Side-chain replacements in a minibinder against a bacterial peptidase M15A domain

The target is a bacterial Peptidase M15A C-terminal domain-containing protein, or possibly one domain of it: MNILKFCALVITLRAKWPFSVTSWGRTVKHNKDVGGVEGSDHLMWLGMDVILEPMEKNLDFEKDAGKIGLTALFENDHYHLQINRI

The starting design is a 94-residue minibinder: NPDDKLNPDERKVLDKGIEEVKALVEEGKKAKSKKEAGKIAKKALRVFIKVLKKLGGDTTDLDKILKKPKMPGPYRKLIRLMYNPLMAIRAALQ

In silico complex, binder last:
Amino acid sequence: MNILKFCALVITLRAKWPFSVTSWGRTVKHNKDVGGVEGSDHLMWLGMDVILEPMEKNLDFEKDAGKIGLTALFENDHYHLQINRI
Amino acid sequence: NPDDKLNPDERKVLDKGIEEVKALVEEGKKAKSKKEAGKIAKKALRVFIKVLKKLGGDTTDLDKILKKPKMPGPYRKLIRLMYNPLMAIRAALQ
């Protein structure tokens, strides 16, 4: 169950990096209500947007995420966290 | 996917865990110090780990974190971070 893995990894990362969560996936119902892609309903909960303080590109954060199996993508005003594929 | 669904026992444990962490979120709002909020955050982590174990999740790293004397704040946000994943798990696994 990838959702269990993602949730455990996010909290593990948060134990070192005191980030704030600004966005997380949608429920299946809400996703359908706003026209979201049905084939990726499980993936809607496998990605999350977070804010660091300071919010700037941080290679140590990216490296620490990668070590535990998350990908941290810098998107200027937030980081996107997602579970590594494979 | 059948592997992505909760059986009745798992659903019961998850529902109870959600209610327990929801109560801890409210306690965290009333905490009068960072120390009190930190203790509440640890209680929330224990509930979260218990639920993950019941659902077959790997809690190895989280068990190590639980043994540390402190987790970084802010604790109200941390407690909510443990509540929202449980809600997400229930929604995803139905």
């Amino acid at each position: 169950m990838n959702i269990l893995k993602f949730c455990a990894l996010v909290i593990t990362l948060r134990a070192k990096w005191p980030f704030s969560v600004t966005s997380w996936g949608r429920t299946v119902k809400h996703n359908k209500d706003v026209g979201g892609v049905e084939g990726s309903d499980h993936l809607m909960w496998l990605g999350m947007d977070v804010i660091l303080e300071p919010m700037e590109k941080n290679l140590d954060f990216e490296k620490d995420a990668g070590k535990i199996g998350l990908t941290a993508l810098f998107e200027n005003d937030h980081y996107h966290l997602q579970i590594n594929r494979i | 996917n059948p592997d992505d669904k909760l059986n009745p026992d798992e659903r019961k444990v998850l529902d109870k865990g959600i209610e327990e962490v929801k109560a801890l979120v409210e306690e965290g709002k009333k905490a009068k110090s960072k120390k009190e909020a930190g203790k509440i955050a640890k209680k929330a982590l224990r509930v979260f780990i218990k639920v993950l174990k019941k659902l077959g999740g790997d809690t190895t790293d989280l068990d190590k974190i639980l043994k540390k004397p402190k987790m970084p704040g802010p604790y109200r946000k941390l407690i909510r971070l443990m509540y929202n994943p449980l809600m997400a798990i229930r929604a995803a696994l139905q």

The site centres on the target's N-terminal helix, where L4, C7, A8, I11, T12 and A15 form a mostly nonpolar face, covered by binder helices 2, 3 and 4. A binder loop makes backbone hydrogen bonds to target R14, and helix 4 extends across target S20, W24 and W45.

Every structure and every change in binding here is computed, and none is measured. Each mutant is built from and compared with the baseline, the best design so far. Residues belong to the binder unless marked as the target's.

Q: Would you rate G73Q, in the loop before helix 4, as positive, negative or null for affinity?

A: Negative, by prediction, so the baseline stays. The backbone of G73 hydrogen-bonds to target R14, whereas the glutamine mutant cannot be placed on the target with any certainty. Glycine allows backbone angles that other residues resist, and the loop may need that freedom to meet the arginine.

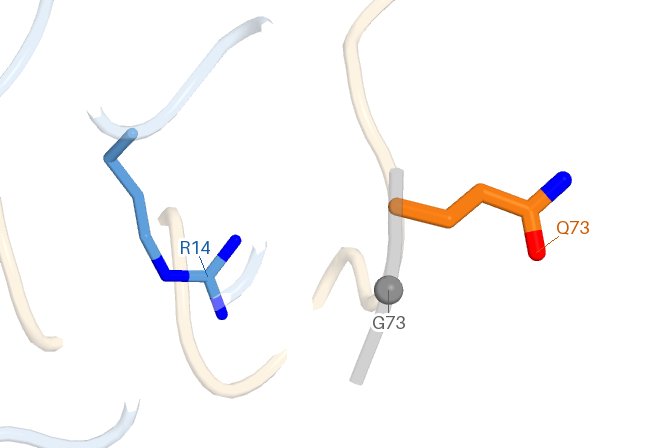
G73Q beside target R14, with the old side chain gray, the new one orange and the target blue. Here and below, any dashes link polar atoms that lie close in one sampled model; the description keeps to bonds found in a majority of the models.

Q: Is the mutant with D3E in the N-terminal loop and I65V in helix 3 a stronger or weaker binder than the baseline?

A: Stronger, as modelled, and it becomes the baseline. D3 grazes target M1, while E3 has no lasting partner. I65 lies against target T12 and A15; the smaller valine keeps the alanine, and L62 picks up the threonine. Farther off, N84 eases away from target W24. Trimming the side chain may let helix 3 settle differently, but neither replacement can be credited alone.

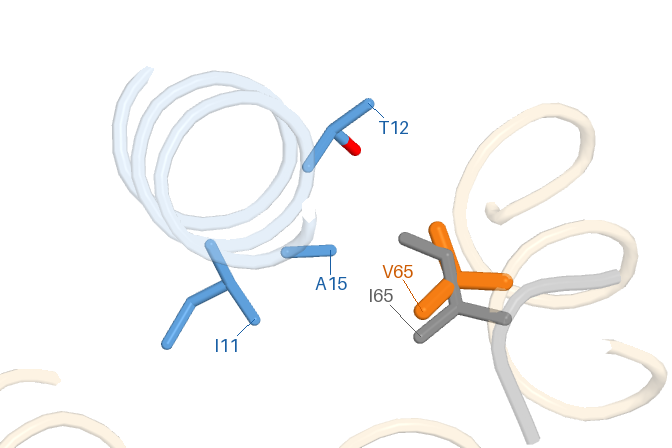
I65V with target I11, T12 and A15.

Q: Suppose someone swaps in P72A, in the loop before helix 4. Is that an upgrade for binding?

A: Yes, a predicted upgrade, and it is carried forward. Both residues hydrogen-bond through the backbone to target R14 and touch target K16. Where proline simply rests against target A15, alanine makes a backbone-to-backbone hydrogen bond, and it also reaches target P18. Proline has no amide hydrogen to donate, so restoring one plausibly explains the gain. In addition, M71 now meets target A15, and K77 forms a salt bridge with target E53.

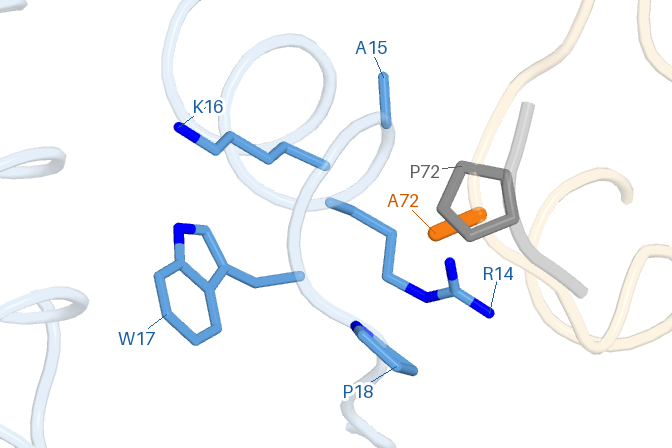
P72A with target R14, A15, K16, W17 and P18.

Q: Is the N84D mutant, in helix 4, worth synthesizing if the goal is tighter binding?

A: Probably not; computed binding looks unchanged, and the baseline keeps N84. Asparagine and aspartate both only skim target W24, so the new charge seems to have little to act on.

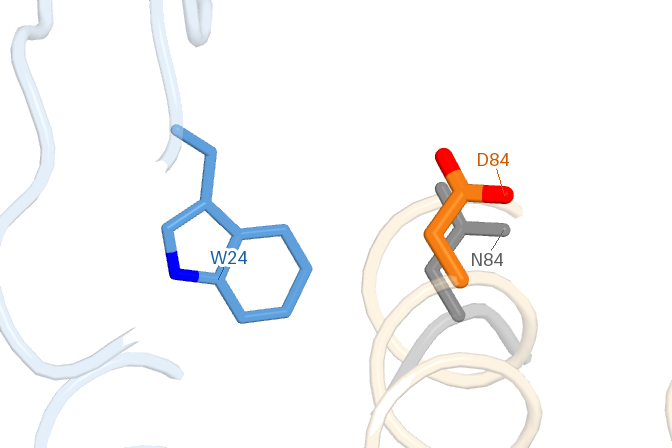
N84D next to target W24.

Q: Plainly, does A88G in helix 4 help or harm binding?

A: Neither, really, in the prediction, and A88 stays. Its methyl group sits against target W24 and W45, while glycine only brushes those rings and target I3. L81 loses target V10, but A91 and A92 close in on target W45, which may make up for the missing methyl.

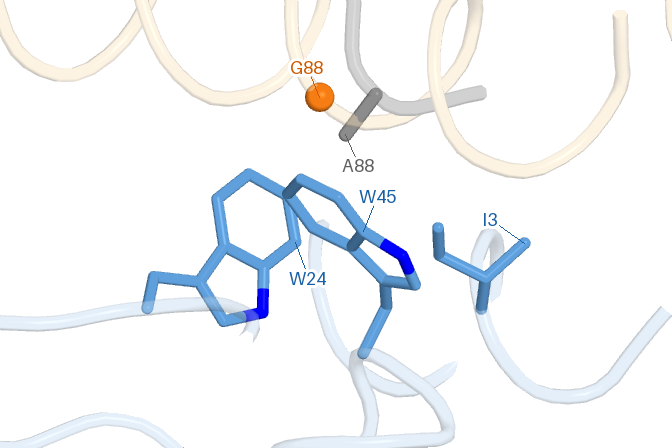
A88G among target I3, W24 and W45.

Q: How does L93T, at the end of helix 4, rate for affinity: positive, negative or null?

A: Null is the expectation, and the baseline holds. Leucine and threonine both contact target M1, suggesting that this edge of the site does not demand a large hydrophobic residue.

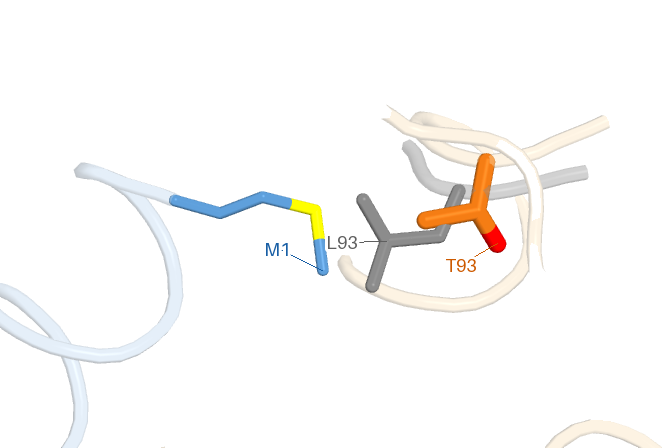
L93T alongside target M1.

Q: Does P85S, within helix 4, give a stronger or weaker binder than the baseline?

A: Stronger, by prediction, and serine joins the baseline. Proline touches target C7 and W24, and serine keeps only the cysteine. A91 gains target W45 and A92 gains target I3, while L81 loses target V10 and I89 loses target I3. This exchange of contacts does not clearly explain the result. Proline interrupts a helix's hydrogen bonding, so its removal may let helix 4 lie more comfortably along the target.

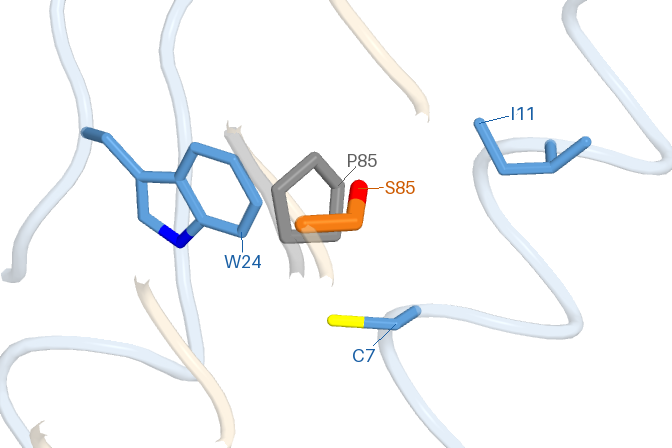
P85S with target C7, I11 and W24.

Q: Suppose L52A in helix 2 and L81E in helix 4 go in together. Is that an upgrade?

A: No, a large predicted downgrade, and both are discarded. L52 covers target L4 and A8, whereas alanine scarcely reaches the former. L81 lies against target I11 and R14; glutamate gives up the isoleucine, touches target V21 and forms a salt bridge with the arginine. F48 gains target A8, but K77 loses its bridge to target E53. The new ion pair apparently cannot repay these losses, though the blame cannot be divided between the two replacements.

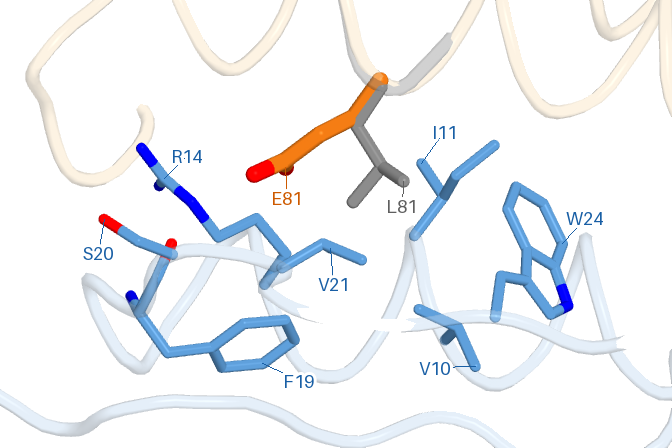
L81E surrounded by target residues including I11, R14 and V21.

Q: For tighter binding, is the A91L mutant, late in helix 4, worth making?

A: Probably not; modelled binding is about the same, so A91 remains. Either side chain leans on target W45, and the extra carbons of leucine find no further partner.

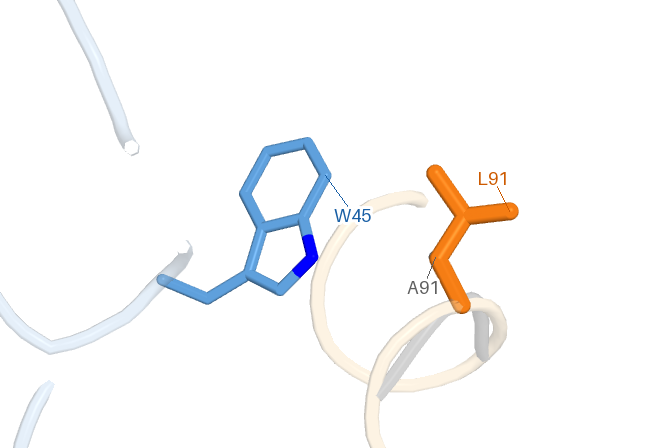
A91L beside target W45.

Q: Put simply, does the loop replacement A72Q help or harm?

A: Neither, as computed, and the baseline keeps alanine. Glutamine preserves the backbone hydrogen bonds to target R14 and A15 and the contacts with target K16 and P18, adding some packing against target A15. This fits the idea that the backbone matters more than the side chain at position 72.

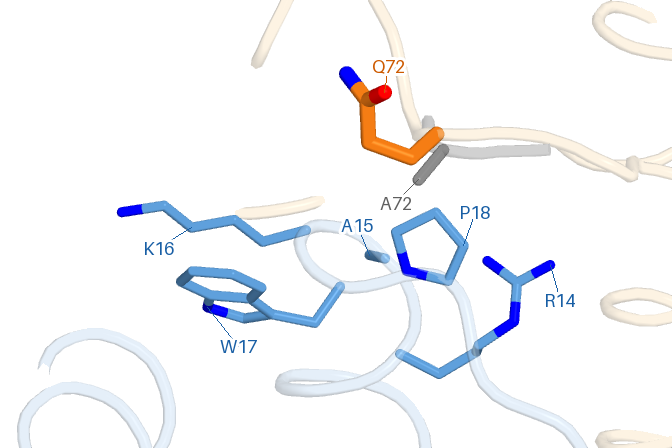
A72Q with the target stretch from R14 to P18.

Q: Is K5V, in the N-terminal loop, positive, negative or null for affinity?

A: Most likely null, on the prediction, and it is not kept. Lysine and valine each make only glancing contact with target M1. The salt bridge from K77 to target E53 disappears at no evident cost, which suggests that it is dispensable.

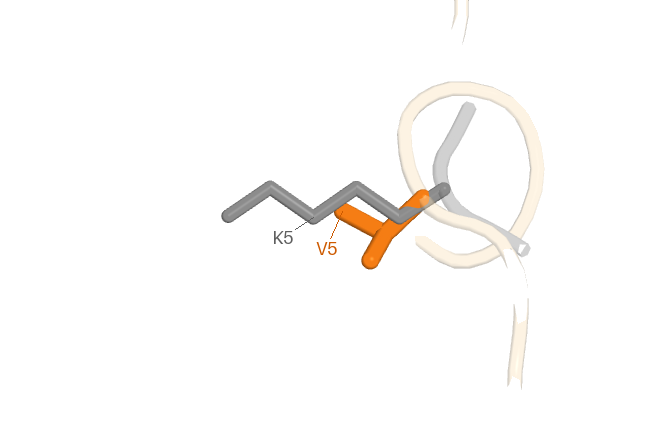
K5V, with no target residue near enough to be drawn.

Q: Is the D4R mutant, in the same loop, stronger or weaker than the baseline?

A: Neither; it is predicted to be on par, and D4 stays. Aspartate sits at the fringe of target M1 and H42, while arginine settles against the methionine. E3 also meets target M1 and hydrogen-bonds to the backbone of target N2. Contacts between chain ends may be too mobile to add much.

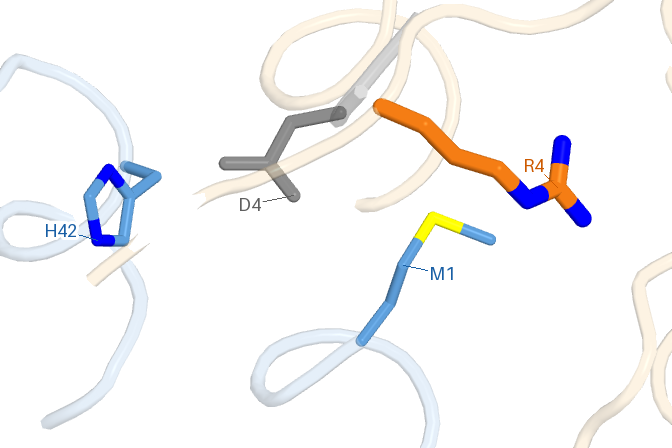
D4R near target M1 and H42.

Q: Suppose we swap in M71F, in the loop before helix 4. Would binding be upgraded?

A: No, the modelled result is more of a wash, and methionine is retained. Both side chains rest on target A15. A72 gains a contact with target W17, but neither that nor the aromatic ring brings a discernible benefit.

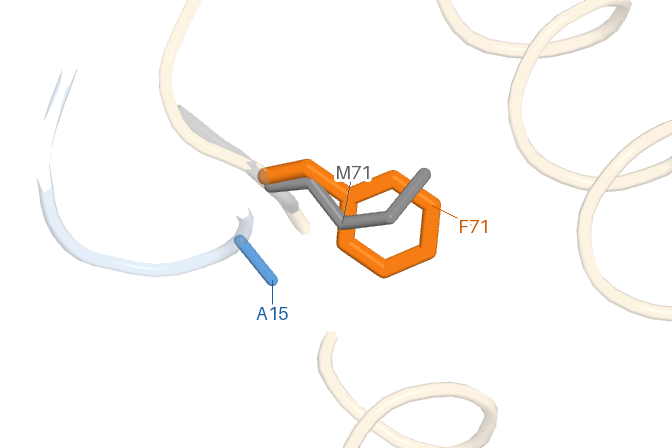
M71F next to target A15.

Q: Is the L62P mutant, in helix 3, worth synthesizing for tighter binding?

A: No, it is expected to bind far worse, and the baseline stands. L62 nestles among target A8, I11 and T12, in the middle of the nonpolar face. With proline, no reliable bound arrangement emerges. The replacement probably both removes central packing and distorts helix 3, and this mutant cannot separate the two effects.

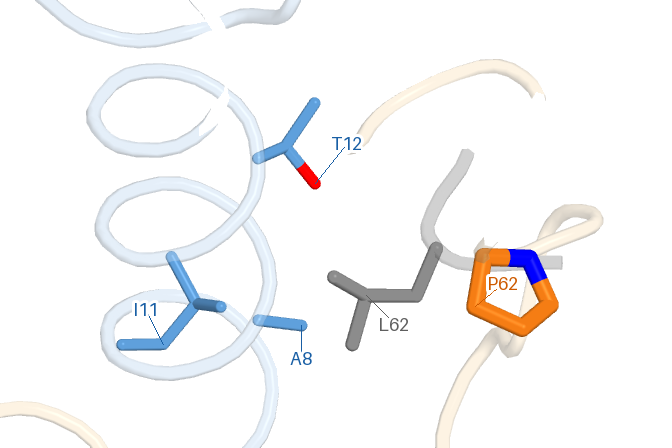
L62P laid onto the earlier design's pose, with target A8, I11 and T12.

Q: In plain terms, does L55A in helix 2 help or harm binding?

A: Neither, the prediction says, so L55 is kept. Alanine still contacts target L4, as leucine does, and L93 now touches that residue too, perhaps making up for the lost bulk.

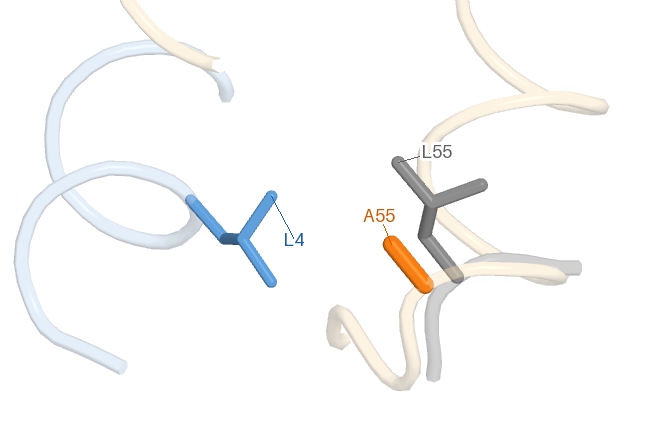
L55A beside target L4.

Q: Would you call L93M, at the end of helix 4, positive, negative or null for affinity?

A: Null, as computed, leaving the baseline unchanged. Leucine here touches target M1 and I3, and methionine extends to target L4 as well. Taken with the threonine mutant, this suggests a tolerant position.

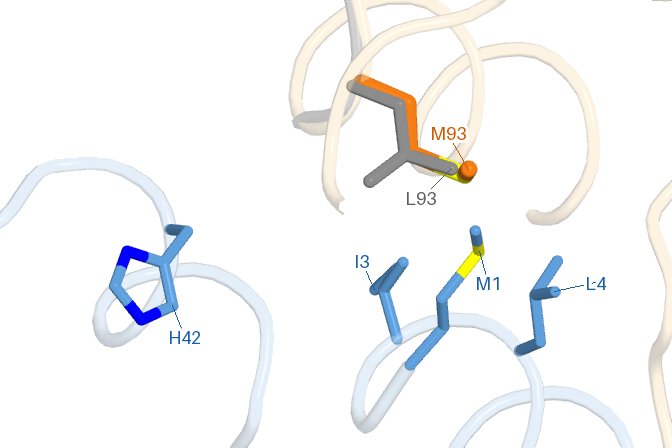
L93M with target M1, I3, L4 and H42.

Q: With D4K in the N-terminal loop and A92D in helix 4, is the mutant stronger or weaker than the baseline?

A: Neither; predicted binding is about level, and the pair is not adopted. Lysine lies against target M1, where D4 only grazes target M1 and H42. Aspartate at 92 keeps alanine's contacts with target I3 and W45. Both positions may be exposed enough for a charge to stay in water, although opposing effects could also cancel.

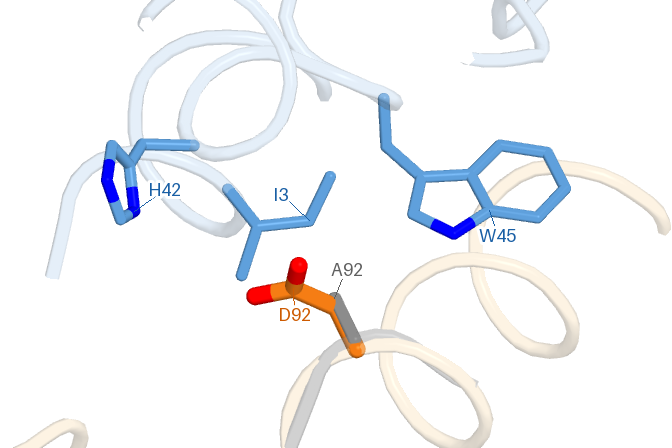
A92D with target I3, H42 and W45.

The best design overall carries D3E, I65V, P72A and P85S. It is predicted to bind far better than the start, and its interface is modelled with confidence.

Its sequence is: NPEDKLNPDERKVLDKGIEEVKALVEEGKKAKSKKEAGKIAKKALRVFIKVLKKLGGDTTDLDKVLKKPKMAGPYRKLIRLMYNSLMAIRAALQ

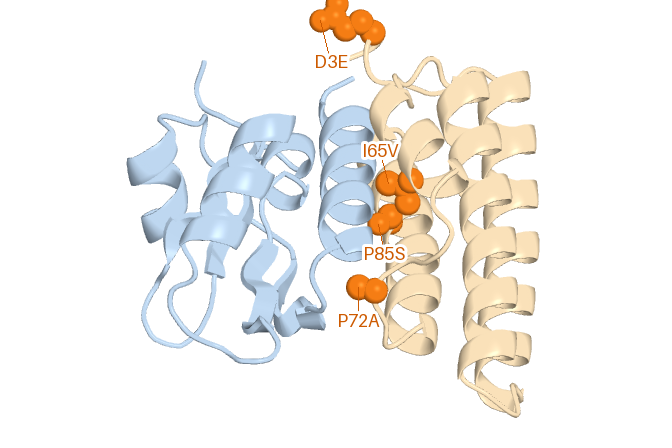
The whole final complex, with the target pale blue, the binder pale orange and the side chains that differ from the start as orange spheres.

What, then, does this target want? The predictions favor hydrophobic cover for its N-terminal helix, supplied by F48, L52, L62, V65, L81, M82 and I89. They favor a loop that offers its backbone to target R14 and A15, with glycine at 73 and a residue bearing an amide hydrogen at 72, where alanine and glutamine serve equally. In helix 4 they prefer serine to proline at 85, opposite target C7, and small side chains suffice against target W24 and W45.

The predictions disfavor glutamine at 73, proline at 62, and the combination of shortening L52 and putting a charge on L81, even with a salt bridge in return. Extra bulk or contacts at positions 4, 71, 91 and 93 leave computed binding much the same, so the nonpolar centre and the backbone around it deserve attention first.